The starting design was a 121-residue nanobody, modelled against a TrmH family RNA methyltransferase from the bacterial candidate phyla. The structures and binding outcomes described here were all computed, and none came from an assay.

Target sequence: MIPIALILDNIRSTYNVGSILRTADCFGVQEIFFSGYTPYPISKADRRMPHIAKKLHEQIAKTALGAESTLPFSVFDTIATAIDAAQSAGYKIIGIEQDTNSIPLDSYSFTQPSALILGNELDGVNTWTKSRCDVILEIEQYGTKESLNVANAAAIALYTTRTKT

Starting nanobody: QVQLVESGGGLVQAGGSLRLSCAASGFTGPILAMAWYRQAPGKEREWVAAIYSDTGRIRYADSVKGRFTISRDNAKNTVYLQMNSLKPEDTAVYYCNVLSTITKLSSTKYWGQGTQVTVSA

Co-folded model of the target and the binder:
Amino acid sequence: MIPIALILDNIRSTYNVGSILRTADCFGVQEIFFSGYTPYPISKADRRMPHIAKKLHEQIAKTALGAESTLPFSVFDTIATAIDAAQSAGYKIIGIEQDTNSIPLDSYSFTQPSALILGNELDGVNTWTKSRCDVILEIEQYGTKESLNVANAAAIALYTTRTKT
Amino acid sequence: QVQLVESGGGLVQAGGSLRLSCAASGFTGPILAMAWYRQAPGKEREWVAAIYSDTGRIRYADSVKGRFTISRDNAKNTVYLQMNSLKPEDTAVYYCNVLSTITKLSSTKYWGQGTQVTVSA
């Protein structure tokens, strides 16, 4: 089973984070890299104010349903440092985003350890972050809606990491 | 100035063992991760193993799982790679790699000079 990690960059909603964590557990994701403003579960060396960390943990748990306690994770102030850490752990960096240089997700074969970047609910993955990706994969859309919810995009991308090997 | 000094390479028969060391010094910021890579003649450099400094979490490439063990001595800023059950396909130059912060918001990777491992049939 190819090692897959997620980099969750500037995701705002605790419900989206919890949903992504539950889905990640279901697909055997190796670990999570949290970056920027993304809320994350309580950790042992947590530097946040205790009542804020507890509130965010409880909100994430509502949709993660235990995955917040089983998935290994690391926390970084910036996407740049998160990408560096993922690369040092042997992951290829893959952006999940619509882009002029993207490749269709369903045409891509996952043959090596990969860290998938999922971005902000409104702004997606910014241009600088896209420039740091080894490849950008796009979920093709056939309707009139501009984008998928980030948790749904994560589920589709993760499913393909197990079927498109 | 940053220095990474690998040692412990050499010639060994298949089935044998070697222990690589990488002593890291001269860093101005925290070390975030330490890793080993290898490059066989005519091939691209490939990742072998890594250890995260803050959590101690460890990852291995599939080709070395169960045979290689990465470990770290925090007091000495030294990372080790214990290589057991060596195979001829493990023959390569092994490189130490260190990810360190430069500022709170930036990091960089440093590479050692490499140490040769040769496994004879």
């Amino acid at each position: 089973m190819i090692p897959i990690a997620l980099i969750l960059d500037n995701i705002r909603s605790t419900y989206n984070v919890g949903s992504i964590l539950r889905t990640a557990d279901c697909f055997g994701v190796q670990e999570i890299f949290f970056s920027g403003y993304t809320p994350y579960p309580i950790s042992k060396a947590d530097r946040r104010m205790p009542h804020i960390a507890k509130k965010l943990h409880e909100q994430i748990a509502k949709t993660a349903l235990g995955a917040e306690s089983t998935l290994p994770f690391s926390v970084f102030d910036t996407i740049a440092t998160a990408i560096d850490a993922a690369q040092s752990a042997g992951y290829k960096i893959i952006g999940i985003e619509q882009d002029t240089n993207s490749i269709p997700l369903d045409s891509y074969s996952f043959t090596q350890p990969s860290a998938l970047i999922l971005g902000n609910e409104l702004d997606g993955v910014n241009t600088w972050t896209k420039s740091r990706c080894d490849v950008i994969l796009e979920i093709e859309q056939y309707g009139t809606k501009e984008s998928l919810n980030v948790a749904n995009a994560a589920a589709i991308a993760l499913y393909t990491t197990r079927t498109k090997t | 100035q940053v220095q990474l000094v690998e040692s412990g390479g050499g010639l060994v028969q298949a089935g044998g063992s070697l222990r690589l060391s990488c002593a890291a010094s001269g860093f101005t910021g925290p070390i975030l991760a330490m890793a080993w890579y290898r490059q066989a003649p005519g091939k691209e450099r490939e990742w072998v193993a890594a250890i995260y400094s803050d959590t101690g979490r460890i990852r291995y490439a599939d080709s070395v799982k169960g045979r290689f063990t990465i470990s770290r001595d925090n007091a000495k800023n030294t990372v080790y790679l214990q290589m057991n059950s060596l195979k001829p396909e493990d023959t390569a130059v092994y490189y130490c790699n260190v990810l360190s912060t430069i500022t709170k918001l930036s990091s960089t990777k440093y590479w050692g000079q490499g140490t040769q491992v040769t496994v004879s049939a």

Both chains are numbered sequentially, without an antibody numbering scheme. The nanobody lay against a target helix and the neighbouring strands and loops. From its framework, Tyr37 and Trp47 hydrogen-bonded to the target backbone at Gln87 and Ser88, respectively. In CDR2, Tyr52, Arg57 and Arg59 covered the region around the target's Glu31, Phe33, Ala89 and Tyr91. In CDR3, Leu99 rested on the helix, Ser107 and Lys109 hydrogen-bonded to its Asp84 and Gln87, and Leu105 reached the target's Thr78. Each mutant was made from the running best, initially this design, and compared with it.

The first mutant, Arg59→Met, replaced a CDR2 residue that hydrogen-bonded to the target's Ala89 backbone and to Tyr91, against which it also packed. In silico, its affinity declined relative to the running best. No reliable binding pose emerged. Methionine is long and flexible but cannot donate a side-chain hydrogen bond, which suggests that the arginine's polar tip mattered.

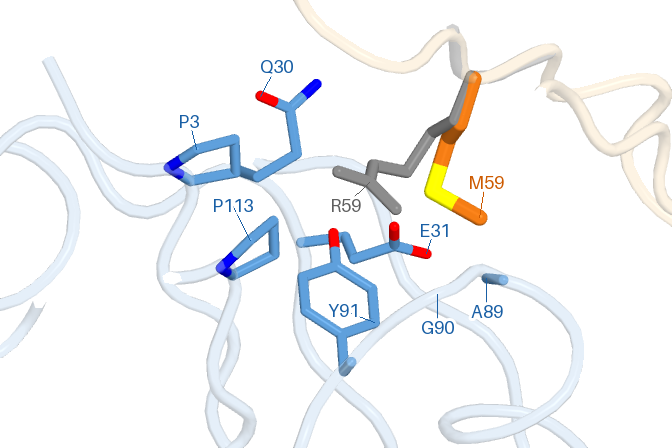
Arg59→Met laid onto the earlier pose near the target's Ala89 and Tyr91, with the old side chain gray, the new one orange and target residues blue. Dashes in these pictures mark polar contacts in a single prediction; the text follows the consensus of the predictions, so the two can differ.

Ala35→Leu enlarged a CDR1 residue that only grazed the target's Ser88. The substitution was predicted to impair binding, and the mutant could not be placed on the target with confidence. A branched side chain may have been too large for the space beside the helix.

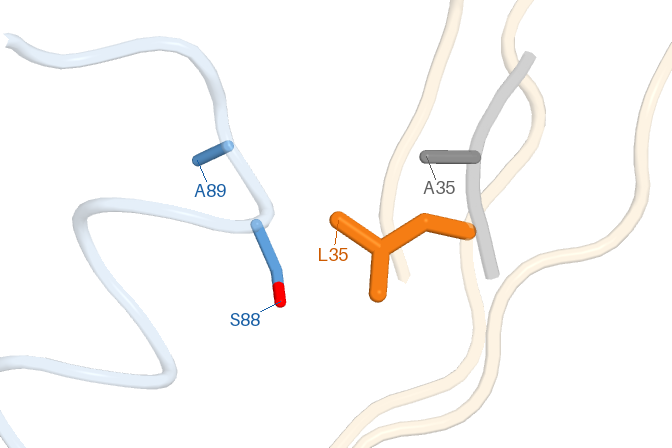
Ala35→Leu beside the target's Ser88 and Ala89.

Lys104→Met removed the charge from a CDR3 residue in marginal contact with the target's Asp77. For predicted binding, the change was inconsequential. Methionine was just as loosely associated with Asp77, so the lysine's charge seems to have contributed little.

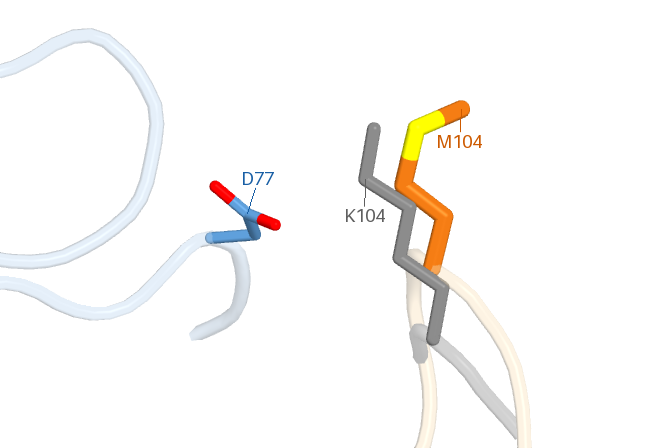
Lys104→Met near the target's Asp77.

Leu99→Glu altered the CDR3 residue that packed against Asp84, Ala85 and Ser88 of the target helix. Weaker binding was computed for this mutant, which had no dependable pose. A carboxylate here would be partly shielded from water and close to the negative charge of Asp84, both plausible penalties.

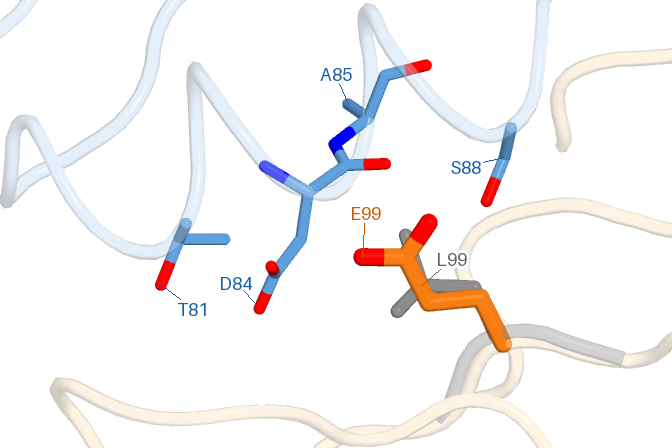
Leu99→Glu laid onto the earlier pose, with the target's Asp84, Ala85 and Ser88.

Ala50→Ser added a hydroxyl to a CDR2 residue that lightly brushed the target's Ser88 and Ala89. As a result, predicted affinity decreased. The model no longer settled on a clear arrangement of the complex. One possibility is that the hydroxyl was buried without a hydrogen-bonding partner, although such faint original contacts offer little evidence.

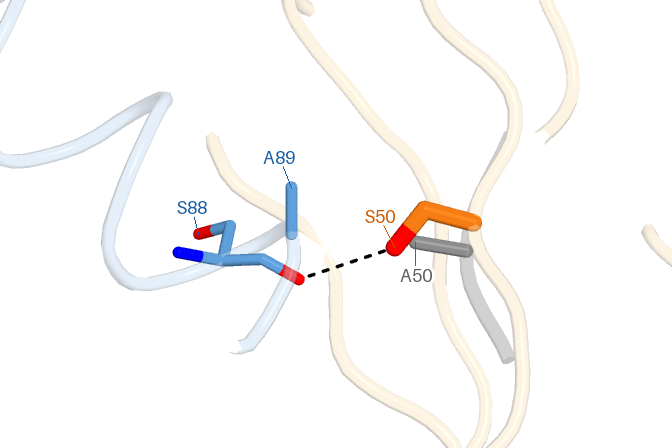
Ala50→Ser beside the target's Ser88 and Ala89.

Leu99→Tyr put an aromatic ring in place of the leucine lying on the target's Asp84, Ala85 and Ser88. After this substitution, the nanobody was predicted to bind more loosely, and its pose was uncertain. Taken with the glutamate mutant, the result suggested that this part of the helix suits a moderately sized aliphatic side chain better than a charged or bulky one.

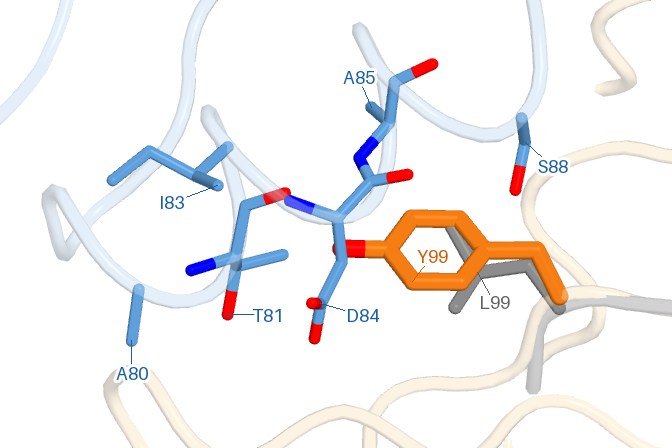
Leu99→Tyr laid onto the earlier pose, with the target's Thr81, Asp84, Ala85 and Ser88.

Lys104→Arg kept the positive charge at the CDR3 position that skimmed the target's Asp77. In silico, affinity improved over the running best, and the substitution was carried forward. The arginine also made only slight contact with Asp77. Guanidinium groups pair well with carboxylates, but no such pair appeared in this model, and the contacts did not explain the gain.

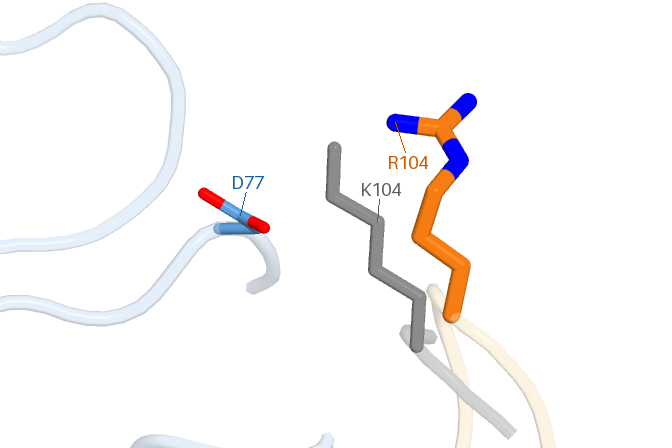
Lys104→Arg near the target's Asp77.

In the new running best, Arg57 of CDR2 formed a salt bridge with the target's Glu31, packed on Pro72 and hydrogen-bonded to Ser74. Arg57→Val severely impaired modelled binding, leaving no credible pose. Short and nonpolar, valine could supply neither the salt bridge nor the hydrogen bond, a likely reason for the loss.

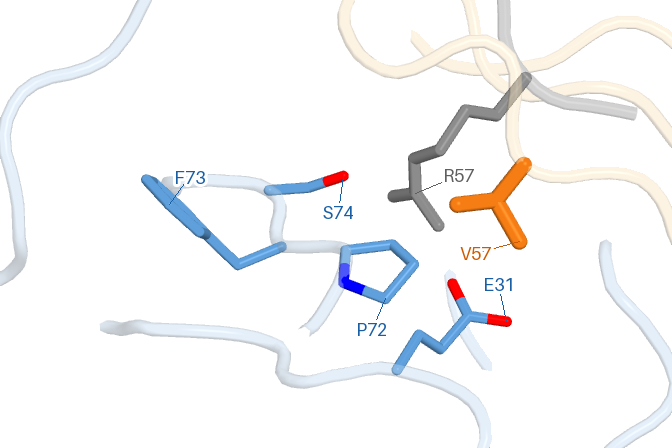
Arg57→Val with the target's Glu31, Pro72 and Ser74.

Arg57→Tyr exchanged the same partner of the target's Glu31, Pro72 and Ser74 for a large, neutral residue. For predicted binding, this was very harmful, and the nanobody's position was again unresolved. Tyrosine can stack on proline and donate a hydrogen bond, but these abilities evidently could not substitute for arginine's.

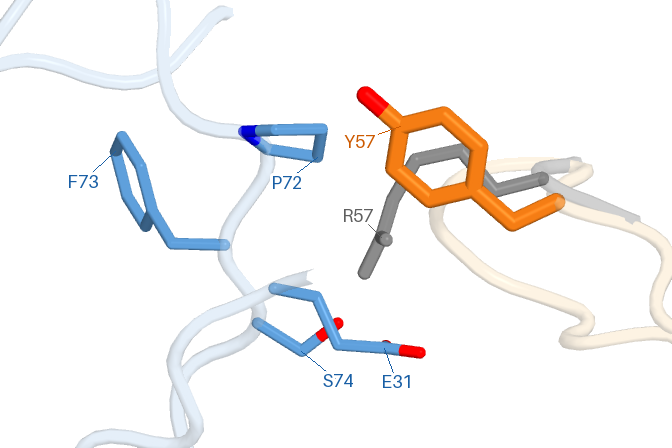
Arg57→Tyr with the target's Glu31, Pro72 and Ser74.

Arg57→Lys preserved the charge that had paired with the target's Glu31 while changing the group that carried it. Much weaker binding was computed, with no trustworthy pose. Charge alone was therefore insufficient. The results for valine, tyrosine and lysine together implied a need for arginine's reach and its flat, charged guanidinium group, which can engage Glu31 and another polar partner at once.

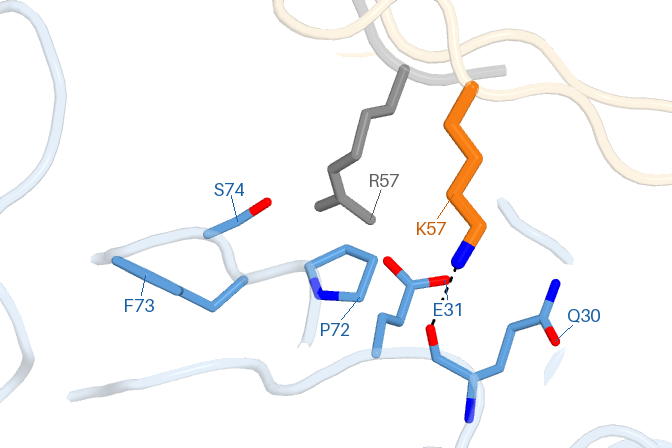
Arg57→Lys with the target's Gln30, Glu31, Pro72 and Ser74.

Leu105→Ser shortened the CDR3 side chain that rested on the target's Thr78. Predicted affinity held, and the running best was unchanged. The packing gave way to a backbone hydrogen bond with Thr78. Either that bond compensated or the leucine's hydrophobic contact had been worth little.

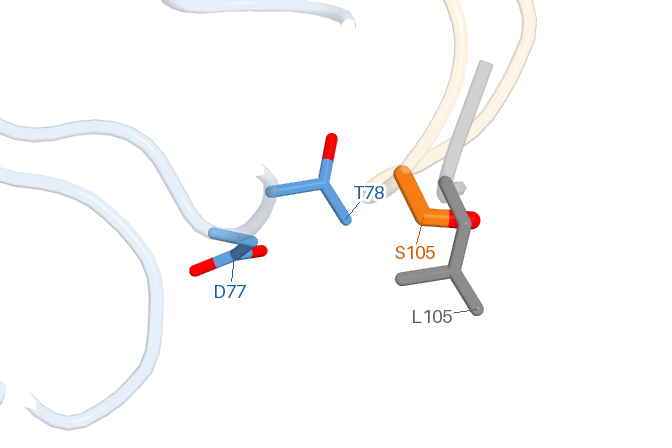
Leu105→Ser beside the target's Asp77 and Thr78.

Tyr52→Leu replaced a CDR2 residue that hydrogen-bonded to the target's Glu31 and packed against Glu31, Phe33 and Ala89. After this substitution, the nanobody was expected to bind far more tightly, and the mutant became the running best. Leucine kept the packing on Phe33 and Ala89 but no longer touched Glu31. Meanwhile, the binder's Arg57 packed on Glu31 and hydrogen-bonded to the target's Gln30, and its Ser107 gained a hydrogen bond to the target's Thr81, although its Arg59 lost the one to Tyr91. The smaller side chain may have fitted the nonpolar patch better while leaving Arg57 more room at Glu31.

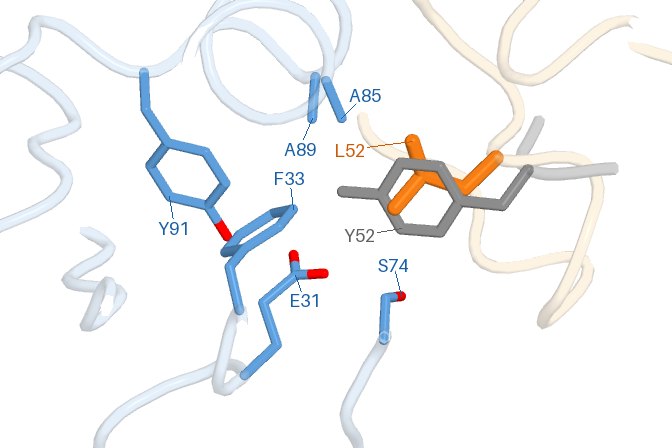
Tyr52→Leu with the target's Glu31, Phe33 and Ala89.

Arg104→Thr removed a CDR3 side chain that by now formed a salt bridge with the target's Asp77 but also lay near the like charge of the target's Arg47. In silico, affinity was on par with the running best, which was retained. Threonine scarcely reached Asp77. The binder's Arg59 regained its hydrogen bond to Tyr91, while those from Arg57 to Gln30 and from the Leu105 backbone to Thr78 disappeared. The lost attraction and the relieved repulsion may have roughly cancelled.

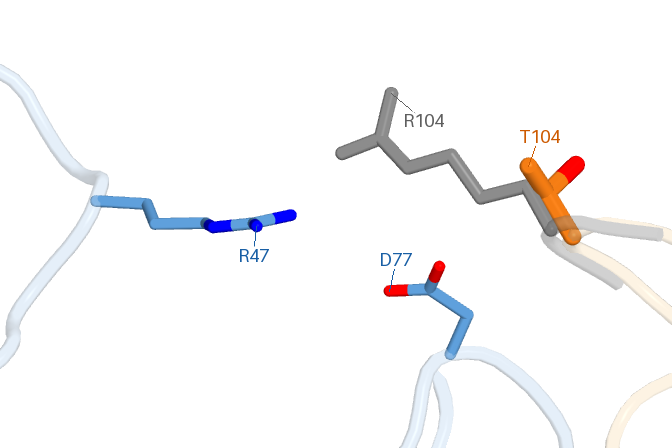
Arg104→Thr near the target's Arg47 and Asp77.

Thr55→Tyr enlarged a CDR2 residue that made glancing contact with the target's Phe73 and Ser74. It was predicted to make no difference to binding and was not kept. Tyrosine packed on Ser74 and hydrogen-bonded to the backbone of the target's Val75, and the binder's Arg57 bonded to Ser74 instead of Gln30. The backbone hydrogen bond from the binder's Leu105 to Thr78 was also lost, so the gains may have been offset.

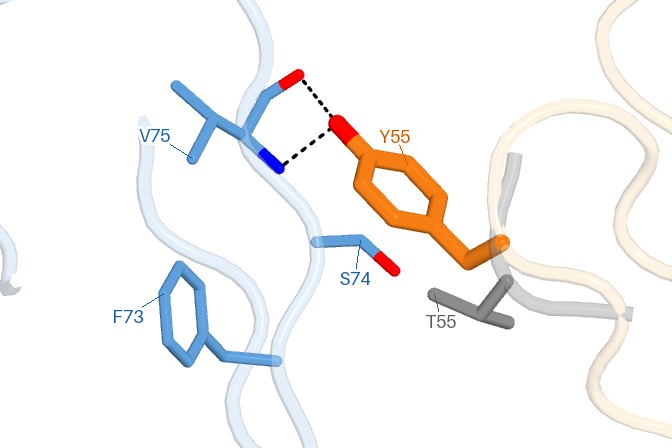
Thr55→Tyr along the target's Phe73, Ser74 and Val75.

Leu32→Tyr changed a CDR1 residue that only just reached the target's Thr81. For predicted binding, the substitution was very harmful. Tyrosine packed on the target's Phe76 and Ala85, the binder's Arg104 gained a hydrogen bond between its backbone and that of Asp77, and its Lys109 formed a salt bridge with Asp84. In CDR2, however, Leu52 lost its contact with Phe33, and Arg57 lost its bond to Gln30 and its packing on Glu31. The ring may have wedged the nanobody away from contacts more valuable than those it created.

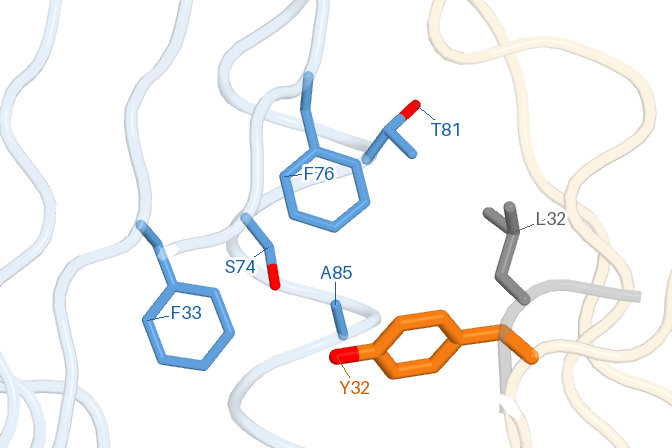
Leu32→Tyr with the target's Phe33, Phe76, Thr81 and Ala85.

Arg59→Lys altered the CDR2 residue that now hydrogen-bonded to the target's Ala89 backbone and packed on Tyr91 and Pro113. Weaker binding was computed for this mutant. Lysine hydrogen-bonded to the target's Gln30 and Tyr91, formed a salt bridge with Glu31 and packed on Ala89 and Tyr91, but it lost the backbone bond and the Pro113 contact. The binder's Leu52–Phe33 packing and its Arg57–Gln30 and Leu105–Thr78 hydrogen bonds were lost too. Since methionine had also fared worse, arginine's bond to the Ala89 backbone may have helped to align the interface.

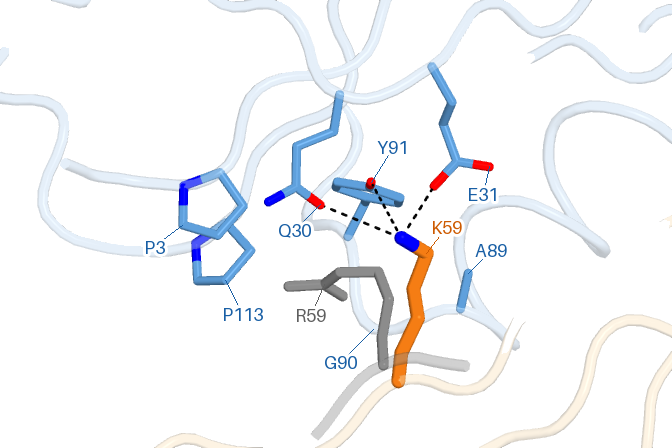
Arg59→Lys with the target's Gln30, Glu31, Ala89, Tyr91 and Pro113.

Asp54→Gln lengthened and neutralised a CDR2 residue that had no persistent contact with the target. As a result, predicted affinity increased, and the substitution was kept. Glutamine packed on the target's Ser74 and hydrogen-bonded to the Val75 backbone. The binder's Arg57 added packing on Gln30, while its Leu105 lost the backbone bond to Thr78. A longer side chain with a donor amide plausibly reached a strand that aspartate could not engage. Tyrosine at position 55 had made similar contacts without benefit, perhaps because it sacrificed the Arg57–Gln30 bond, which survived here.

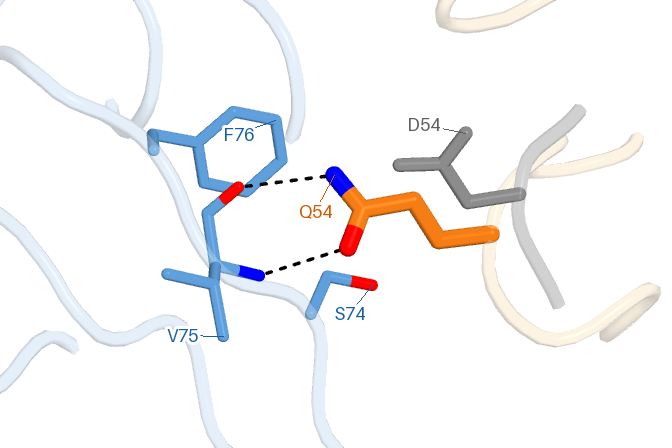
Asp54→Gln along the target's Ser74, Val75 and Phe76.

The best design overall was thus Tyr52→Leu/Asp54→Gln/Lys104→Arg. It was predicted to bind far better than the starting nanobody, with a confidently modelled interface.

Final nanobody: QVQLVESGGGLVQAGGSLRLSCAASGFTGPILAMAWYRQAPGKEREWVAAILSQTGRIRYADSVKGRFTISRDNAKNTVYLQMNSLKPEDTAVYYCNVLSTITRLSSTKYWGQGTQVTVSA

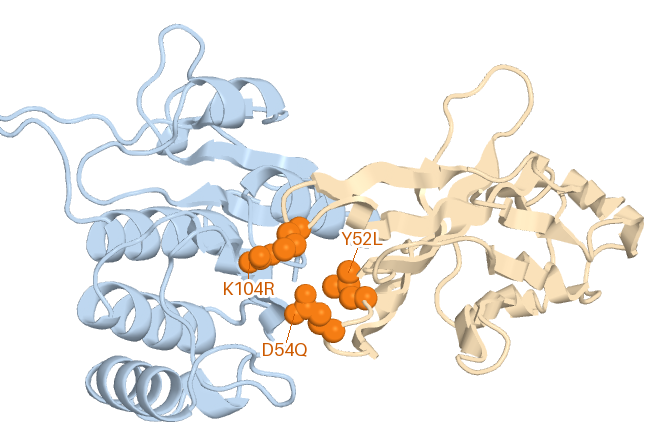
The final complex, with the target pale blue, the binder pale orange and the side chains that differ from the start as orange spheres.

Against this target, the predictions favored an interface carried largely by CDR2: arginine at 57 for the target's Glu31 and Gln30, arginine at 59 for its Ala89 backbone and Tyr91, a compact hydrophobic residue at 52 for Phe33 and Ala89, and a neutral hydrogen-bond donor at 54 for the Val75 backbone. Along the target helix, they favored leucine at binder position 99 and alanine at 35 and 50. The binder's Trp47, Ser107 and Lys109 also made contacts there but were never varied. Positions 55, 104 and 105 were more tolerant, although arginine was preferred to lysine at 104. The predictions argued against replacing Arg57 or Arg59, even with lysine, and against added bulk at 32, 35 or 99, a negative charge at 99 or a hydroxyl at 50. New contacts brought no predicted benefit when they came at the expense of the CDR2 network around the target's Gln30, Glu31 and Phe33.